Side-chain changes in an antibody Fv designed against a DUF6894 protein

The target was a DUF6894 domain-containing protein from Phyllobacterium. Its site spanned strands, a helical surface and neighbouring loops, and mixed hydrophobic side chains with charges of both signs.

Target sequence: MPTYRFEFHEALRTCAVRGIKLDDDETATAEAVQTAEEMLLDGVVDDFDRFDWAIKIFNQSDEAHAVAVIRFSDIAVSKHRS

Starting Fv: VH: EVQLVQSGPELKKPGASVKVSCKASGYTFTYAFINWVRQAPGQGLEWMGWIFILFRIATYADDFKGRFVFSLDTSVSTAYLQISSLKAEDTAVYYCERWSYYSNWGQGTLVTVSS VL: DIQVTQSPSSLSASVGDRVTITCITSTDVSTKLNWYQQKPGKVPKLLISGASILLPGVPSRFSGSGSGTDFTLTISSLQPEDVATYYCLQEHSETWTFGQGTKVEIK

Backbone model:
Amino acid sequence: MPTYRFEFHEALRTCAVRGIKLDDDETATAEAVQTAEEMLLDGVVDDFDRFDWAIKIFNQSDEAHAVAVIRFSDIAVSKHRS
Amino acid sequence: EVQLVQSGPELKKPGASVKVSCKASGYTFTYAFINWVRQAPGQGLEWMGWIFILFRIATYADDFKGRFVFSLDTSVSTAYLQISSLKAEDTAVYYCERWSYYSNWGQGTLVTVSS
Amino acid sequence: DIQVTQSPSSLSASVGDRVTITCITSTDVSTKLNWYQQKPGKVPKLLISGASILLPGVPSRFSGSGSGTDFTLTISSLQPEDVATYYCLQEHSETWTFGQGTKVEIK
Repeated sequence: MPTYRFEFHEALRTCAVRGIKLDDDETATAEAVQTAEEMLLDGVVDDFDRFDWAIKIFNQSDEAHAVAVIRFSDIAVSKHRS
Repeated sequence: EVQLVQSGPELKKPGASVKVSCKASGYTFTYAFINWVRQAPGQGLEWMGWIFILFRIATYADDFKGRFVFSLDTSVSTAYLQISSLKAEDTAVYYCERWSYYSNWGQGTLVTVSS
Repeated sequence: DIQVTQSPSSLSASVGDRVTITCITSTDVSTKLNWYQQKPGKVPKLLISGASILLPGVPSRFSGSGSGTDFTLTISSLQPEDVATYYCLQEHSETWTFGQGTKVEIK
């Protein structure tokens, strides 16, 4: 089972969680999207704008390239169109 | 409003265990990092480590690997710090802190270890 | 763990004085250094993130600068309500490190 690193970028603060075991890159990306969506919903509730936040996902077997970059601005635009 | 409410002060003897609670409200608990920070009386802040709640993954500073364990009960939005085999030098105020752009701190829990 | 050395350990200054506090890290932490204020009997409060970005509500007399290993917190004109202990925190590595703190007092 592959191991992933999730990097959380909250404006200028960054931290990362390592050792996350998920089935594959698609599953890791889906998990990060769901996480960003729920974090963005907290922003609506607490009236805090999180548009410049992001989650970056790396497979720990190949950390040279992000598997995905989930930008909160991209999610917010998509939700407003639905 | 984000709030972290910690359990009350503890008086313990050396060799005992203690479990400090940190109950969160005002945000979605499962998508957060919780830091634990220690401050001995009259001393500075020490970062103990963190737990990422969704995946229950904890990272500890070197001095806190062993007797210190972070845990969670997501059904009540609560993070825990457990300290085993208490020593006199564990006497301190223990803070929980939600890592975020704005940072939110619990009020602190005094743990006193004396014979 | 990355070592963080904060100086001075304490200082005493008059109202209106310019106060400078420094932090030096054992390894390059880029701009991932924060400054916290802890007033007597209170919980810590984040003042500055990313070395130089003031959080909302923080008075403009506070400023931060630096990158790499050398960082500075400056209070341009010390006020009575600024009596506190100030801490830096590096957030670059997997484990984080506070400086030892600087206690600021009024003469």

The strands contributed F6, F8, E10 and the stretch from R13 to I20, the helical surface ran from E31 to D46, and the loops supplied A11, L12, F48, R50 and W53. Binder residues carry the prefix VH or VL, and residues without a prefix belong to the target. Numbering is sequential along each chain and follows no antibody convention. All structures and effects reported here came from calculation, and none was measured in the laboratory. Each variant was built on the best design so far, called the template, and compared with it.

The first variant, VH W99->R, replaced a CDR-H3 tryptophan that lay against E10, R13, T14 and C15. Predicted binding was about the same, and the starting design remained the template. The arginine formed a salt bridge with E10, hydrogen-bonded to the T14 backbone and still touched C15. Its closeness to the like charge of R13 may have offset these gains.

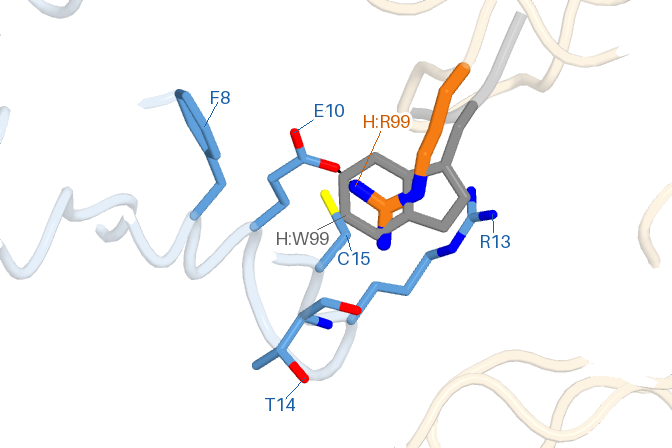
VH W99->R beside F8, E10, R13, T14 and C15, with the old side chain in gray, the new in orange and target residues in blue. Here and below, any dashes link polar atoms that lie close in one sampled model; the text follows the consensus of the predictions, so the two can differ.

In CDR-H1, VH Y31->T removed a ring that rested on T35 and E38. The prediction hardly moved, and the change was not kept. Threonine touched E38 and M39, suggesting that a small residue could find comparable contact on this helix.

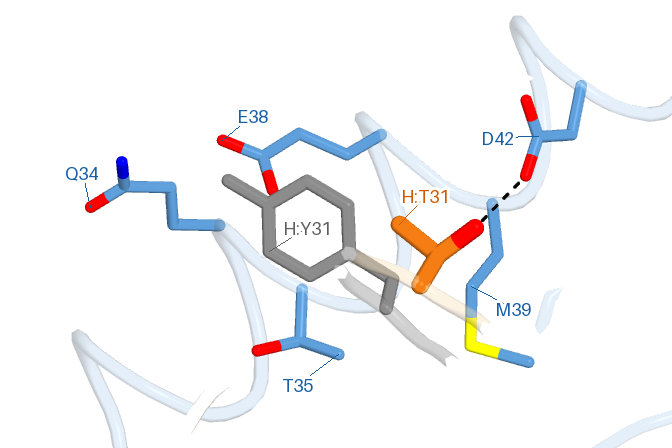
VH Y31->T near T35, E38 and M39.

VH F55->L/VH Y102->A altered a CDR-H2 phenylalanine seated against F6, I20 and E31 and a CDR-H3 tyrosine lying on F48. This variant came out behind in the prediction. Leucine only grazed I20, E31 and T35, while alanine made no lasting contact. Lost aromatic packing was the likely cause, although the cost could not be divided between the two sites.

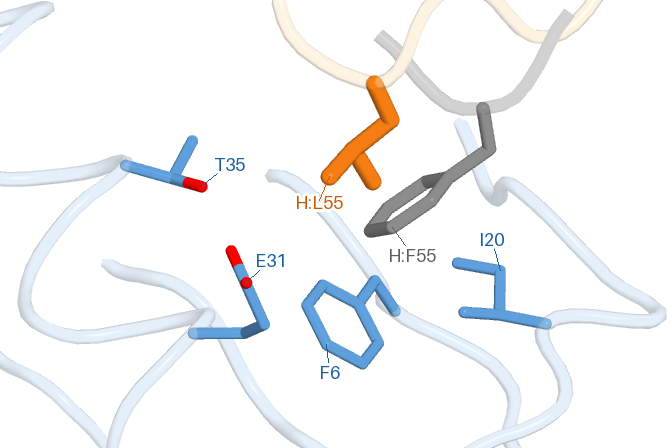
VH F55->L among F6, I20, E31 and T35.

VH F55->I/VL E91->D exchanged the same phenylalanine and shortened the CDR-L3 glutamate that formed a salt bridge with R13. The result was a poorer predicted binder. The complex could not be modelled reliably, so no new contacts could be read. Aspartate may have fallen short of R13, or isoleucine may have fitted the ring's place poorly.

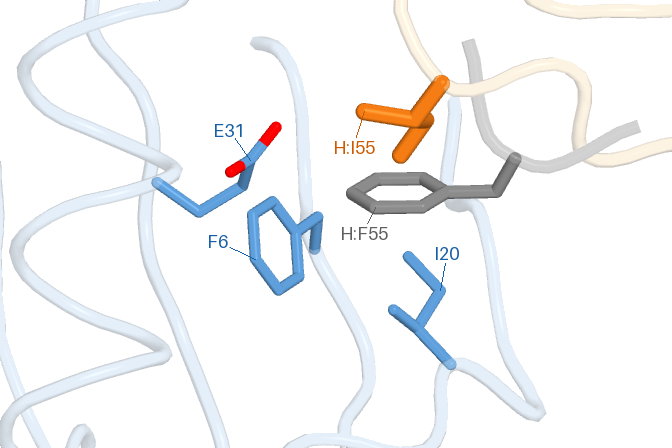
VH F55->I with F6, I20 and E31.

VH T28->Y replaced a CDR-H1 threonine that was hydrogen-bonded to D42, partly through backbone. The variant was level with the template in the prediction and was not adopted. Tyrosine merely brushed D42, so those bonds appeared dispensable, or were balanced by a new contact between VH Y31 and M39.

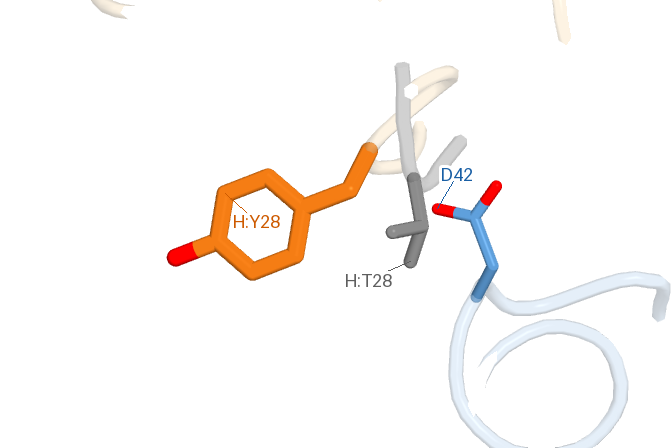
VH T28->Y next to D42.

VH R56->G removed a CDR-H2 side chain that had no stable contact with the target. Predicted binding was essentially unaltered, and the template stood. Glycine made no contact either, as would be expected of a position outside the interface.

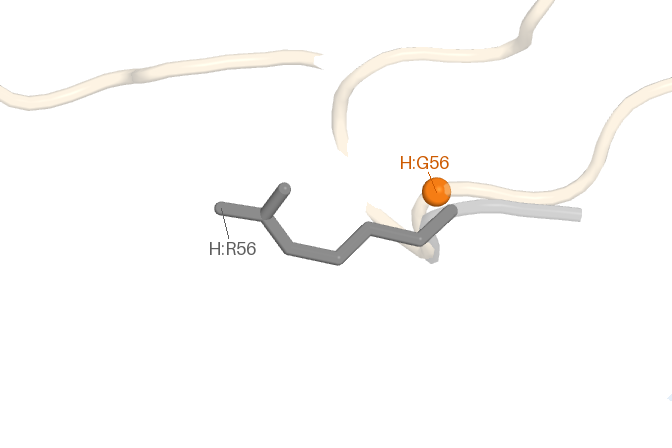
VH R56->G, with no target residue near enough to be drawn.

VH T28->N/VH Y102->F changed the threonine bonded to D42 and the tyrosine resting on F48. The pair came out ahead in the prediction and became the template. Asparagine kept the backbone hydrogen bond to D42 and added a bond to E38, phenylalanine stayed on F48, and VH R98 gained a salt bridge with D46. The longer amide plausibly suited the acidic helix, while ring packing needed no hydroxyl, but neither change was tested alone.

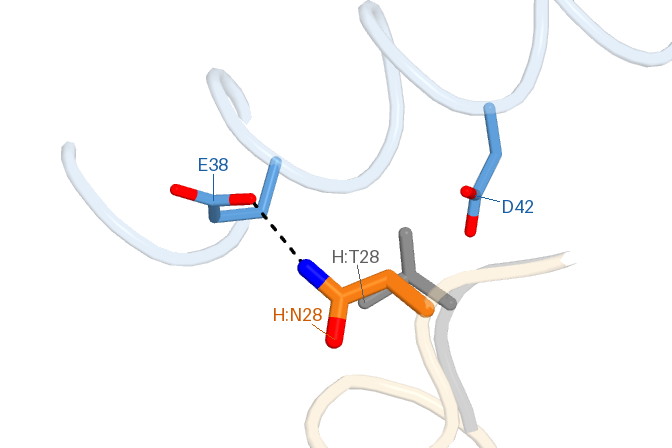
VH T28->N alongside E38 and D42.

In this template, VH Y31 hydrogen-bonded to Q34 and lay on T35 and E38, while VH F55 still met F6, I20 and E31. VH Y31->L/VH F55->V made both positions aliphatic. Predicted binding was far weaker. Leucine touched E38 and M39, and valine reached only I20. Since threonine had earlier been tolerated in place of VH Y31, loss of the phenylalanine was the more likely cause, though this was not isolated.

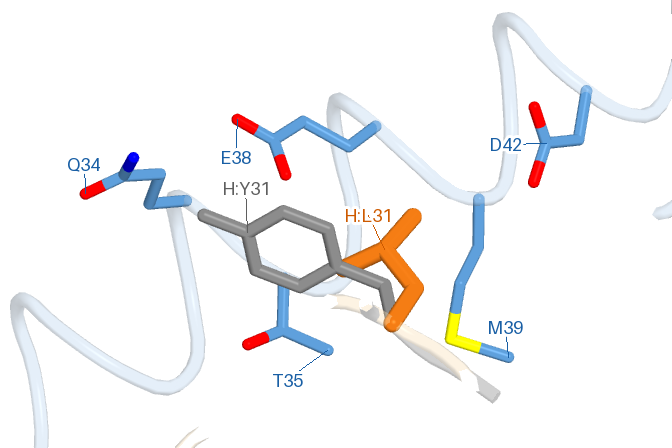
VH Y31->L against Q34, T35, E38 and M39.

VH Y27->D/VH S100->N altered a CDR-H1 tyrosine that skimmed D42 and a CDR-H3 serine with a backbone hydrogen bond to R13. By the model, this variant was less likely to bind. Asparagine preserved the bond to R13, but aspartate found no stable partner, VH N28 lost its bonds to E38 and D42, and VH R98 parted from D46. An added negative charge may have pushed CDR-H1 away from the acidic helix.

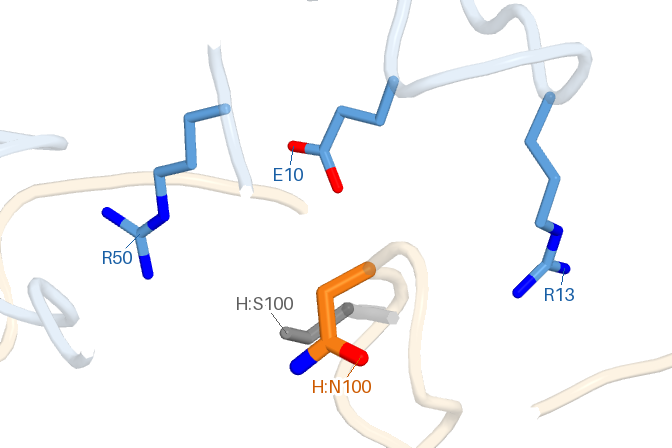
VH S100->N with E10, R13 and R50.

VH W99->N put a small amide in place of the tryptophan spanning E10 and R13 to C15. It made no appreciable difference to predicted binding and was not retained. Asparagine hydrogen-bonded to R13, while VH W50 gained a bond to the A16 backbone and VL E94 a salt bridge with R5. As with arginine earlier, polar contacts seemed able to stand in for the ring's packing.

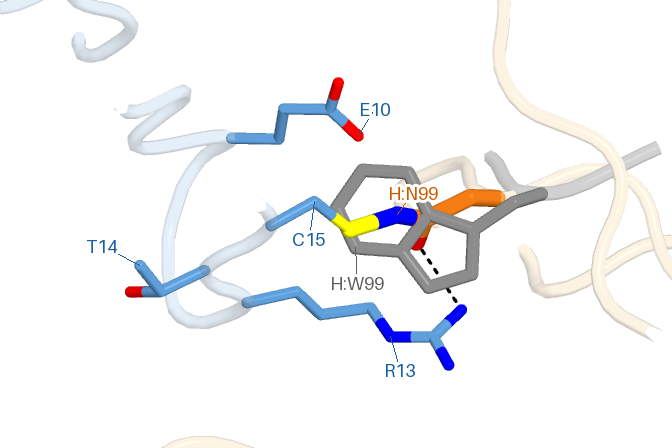
VH W99->N beside E10, R13, T14 and C15.

VH Y27->R/VH R98->S replaced the tyrosine at the edge of D42 and a CDR-H3 arginine that paired with D46 but sat near the positive R50. The variant was a poorer predicted binder. The new arginine only brushed D42 and G43, serine had no lasting contact, and VH N28 again lost its hydrogen bonds. Both variants lacking VH Y27 lost these bonds despite introducing opposite charges there, so a role for the tyrosine in shaping CDR-H1 seemed more plausible than repulsion alone.

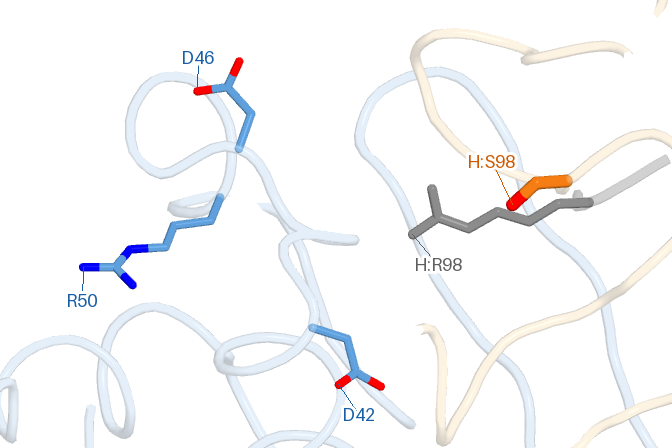
VH R98->S near D42, D46 and R50.

VH Y31->W/VL G50->Y enlarged the tyrosine that met Q34, T35 and E38, along with a CDR-L2 glycine in faint contact with L12. It fell behind the template in the prediction. Tryptophan lay on E38, M39 and D42 and hydrogen-bonded to D42, and the new tyrosine covered L12, but the salt bridge from VH R98 to D46 disappeared. With so much contact gained, the interface offered no clear explanation.

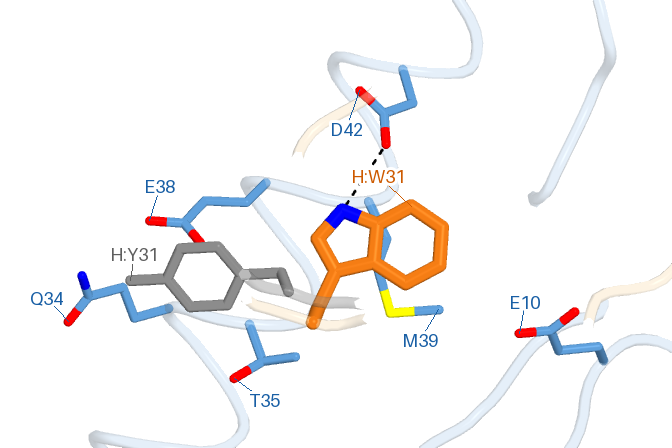
VH Y31->W among Q34, T35, E38, M39 and D42.

VH L54->I/VH F102->E changed a CDR-H2 leucine that leaned on E31 and the phenylalanine on F48. Predicted binding weakened. Isoleucine scarcely reached E31, and glutamate held no stable contact. A carboxylate was probably ill suited to the aromatic surface of F48, although the isoleucine may have shared the cost.

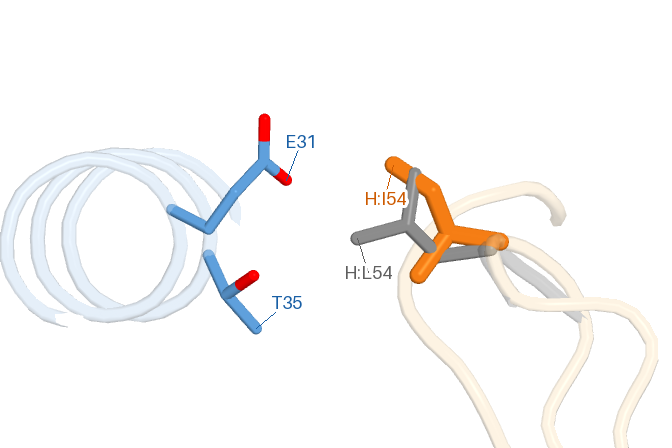
VH L54->I next to E31 and T35.

VH Y101->A trimmed a CDR-H3 tyrosine that, in this template, packed only against F48. The variant was a better predicted binder and was carried forward. Alanine sat against E10, F48 and W53 and made a backbone hydrogen bond to E10, while the framework residues VL Y36 and VL L46 engaged R13. Removing the bulky ring apparently let the loop settle closer to the target.

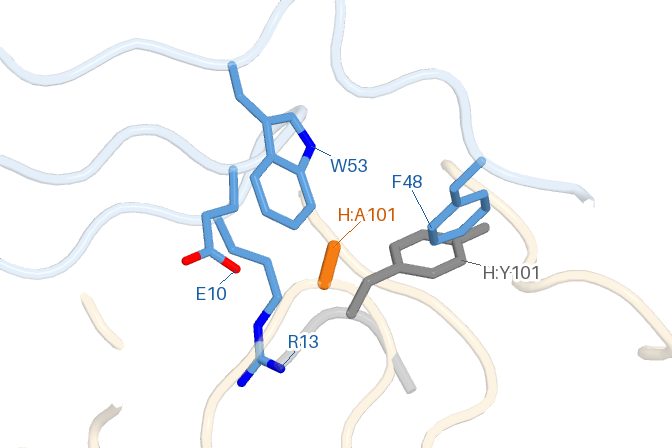
VH Y101->A with E10, R13, F48 and W53.

The neighbouring phenylalanine, now touching F48, R50 and W53, was replaced in VH F102->I. The model rated this variant about as likely to bind, and phenylalanine was kept. Isoleucine packed against D46 and F48, although VH A101 lost its hold on E10. Taken with the alanine and glutamate variants, this suggested that a sizeable hydrophobic side chain sufficed, with or without a ring.

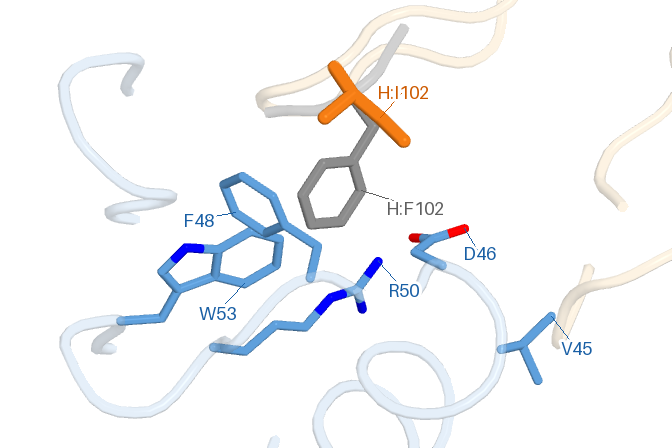
VH F102->I beside D46, F48, R50 and W53.

VH I53->P introduced proline at a CDR-H2 position with no persistent target contact. Predicted binding was stronger, and this variant became the template. Proline made no contact either, and VH Y31 lost its hydrogen bond to Q34, so the contacts did not account for the gain. Proline restricts the backbone and may have steadied the loop carrying VH F52 and VH F55.

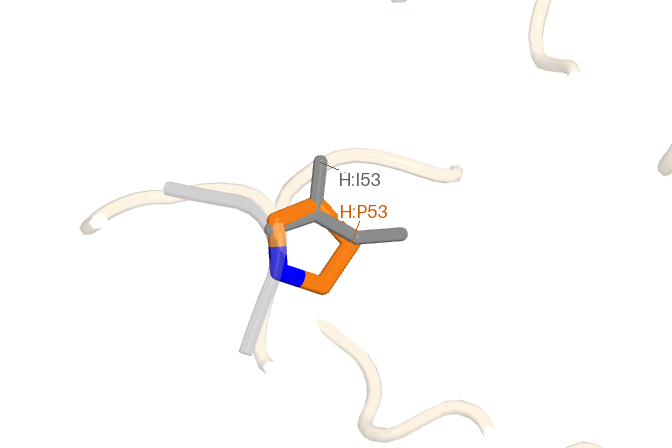
VH I53->P, with no target residue within drawing distance.

VH F52->Y/VL I53->V added a hydroxyl to the CDR-H2 ring lying on F8 and V17 and shortened the CDR-L2 residue on L12. By the model, the variant was more likely to bind, and both changes were kept. Each new residue retained its predecessor's partners. A subtle improvement in fit was possible, but the contacts revealed neither the cause nor which change mattered.

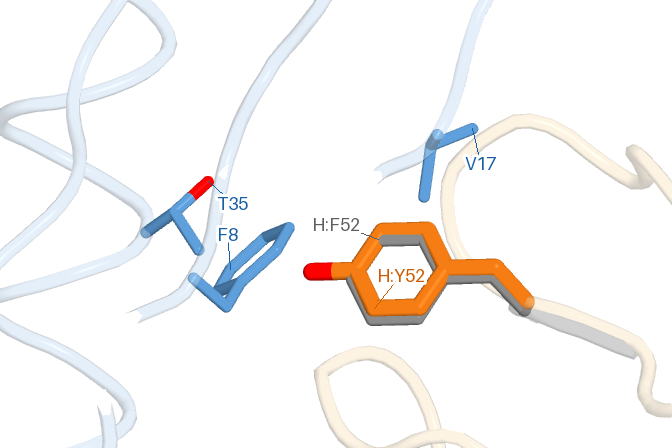
VH F52->Y near F8, V17 and T35.

VL E91->W substituted a large neutral ring for the glutamate paired with R13. This variant came out far behind in the prediction and was discarded. No dependable arrangement of the complex emerged. Loss of the salt bridge, crowding by the indole, or both probably disrupted the fit around R13.

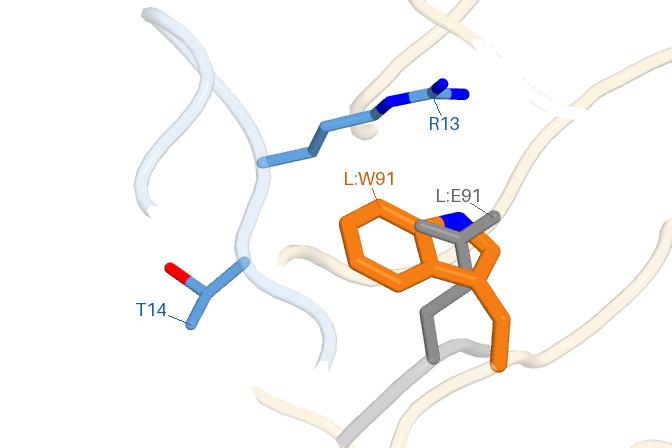
VL E91->W alongside R13 and T14.

The best design overall therefore carried VH T28->N/VH F52->Y/VH I53->P/VH Y101->A/VH Y102->F/VL I53->V. It was a far better predicted binder than the starting Fv, and its interface was modelled with confidence.

Final Fv: VH: EVQLVQSGPELKKPGASVKVSCKASGYNFTYAFINWVRQAPGQGLEWMGWIYPLFRIATYADDFKGRFVFSLDTSVSTAYLQISSLKAEDTAVYYCERWSAFSNWGQGTLVTVSS VL: DIQVTQSPSSLSASVGDRVTITCITSTDVSTKLNWYQQKPGKVPKLLISGASVLLPGVPSRFSGSGSGTDFTLTISSLQPEDVATYYCLQEHSETWTFGQGTKVEIK

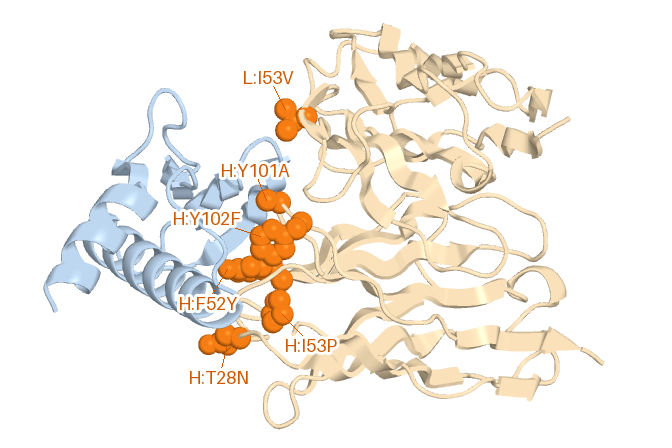
The whole final complex, with the target in pale blue, the binder in pale orange and side chains that differ from the start as orange spheres.

Taken together, the predictions favoured a binder that covered the target's strands with hydrophobic side chains. VH F33, VH W50, VH Y52, VH I57 and VL W96 lay over F8, C15, A16, V17 and I20, and VH F55 met F6, I20 and E31. Every variant with an aliphatic replacement for VH F55 fell behind, though always alongside a second change. The models also favoured glutamate at VL 91 as a partner for R13, with VL Y36, VL L46 and VL S49 around the same arginine. In CDR-H3 they preferred a small residue at VH 101 beside a substantial hydrophobic one at VH 102, facing F48 and W53. Proline was favoured at VH 53, and asparagine at VH 28, bonded to E38 and D42, belonged to a favoured pair.

VH 31, VH 56 and VH 99 tolerated the single changes tried. The predictions argued most directly against tryptophan at VL 91 and, on the less certain evidence of paired changes, against removing the rings of VH F55 or VH Y27 or placing a very small or acidic side chain at VH 102.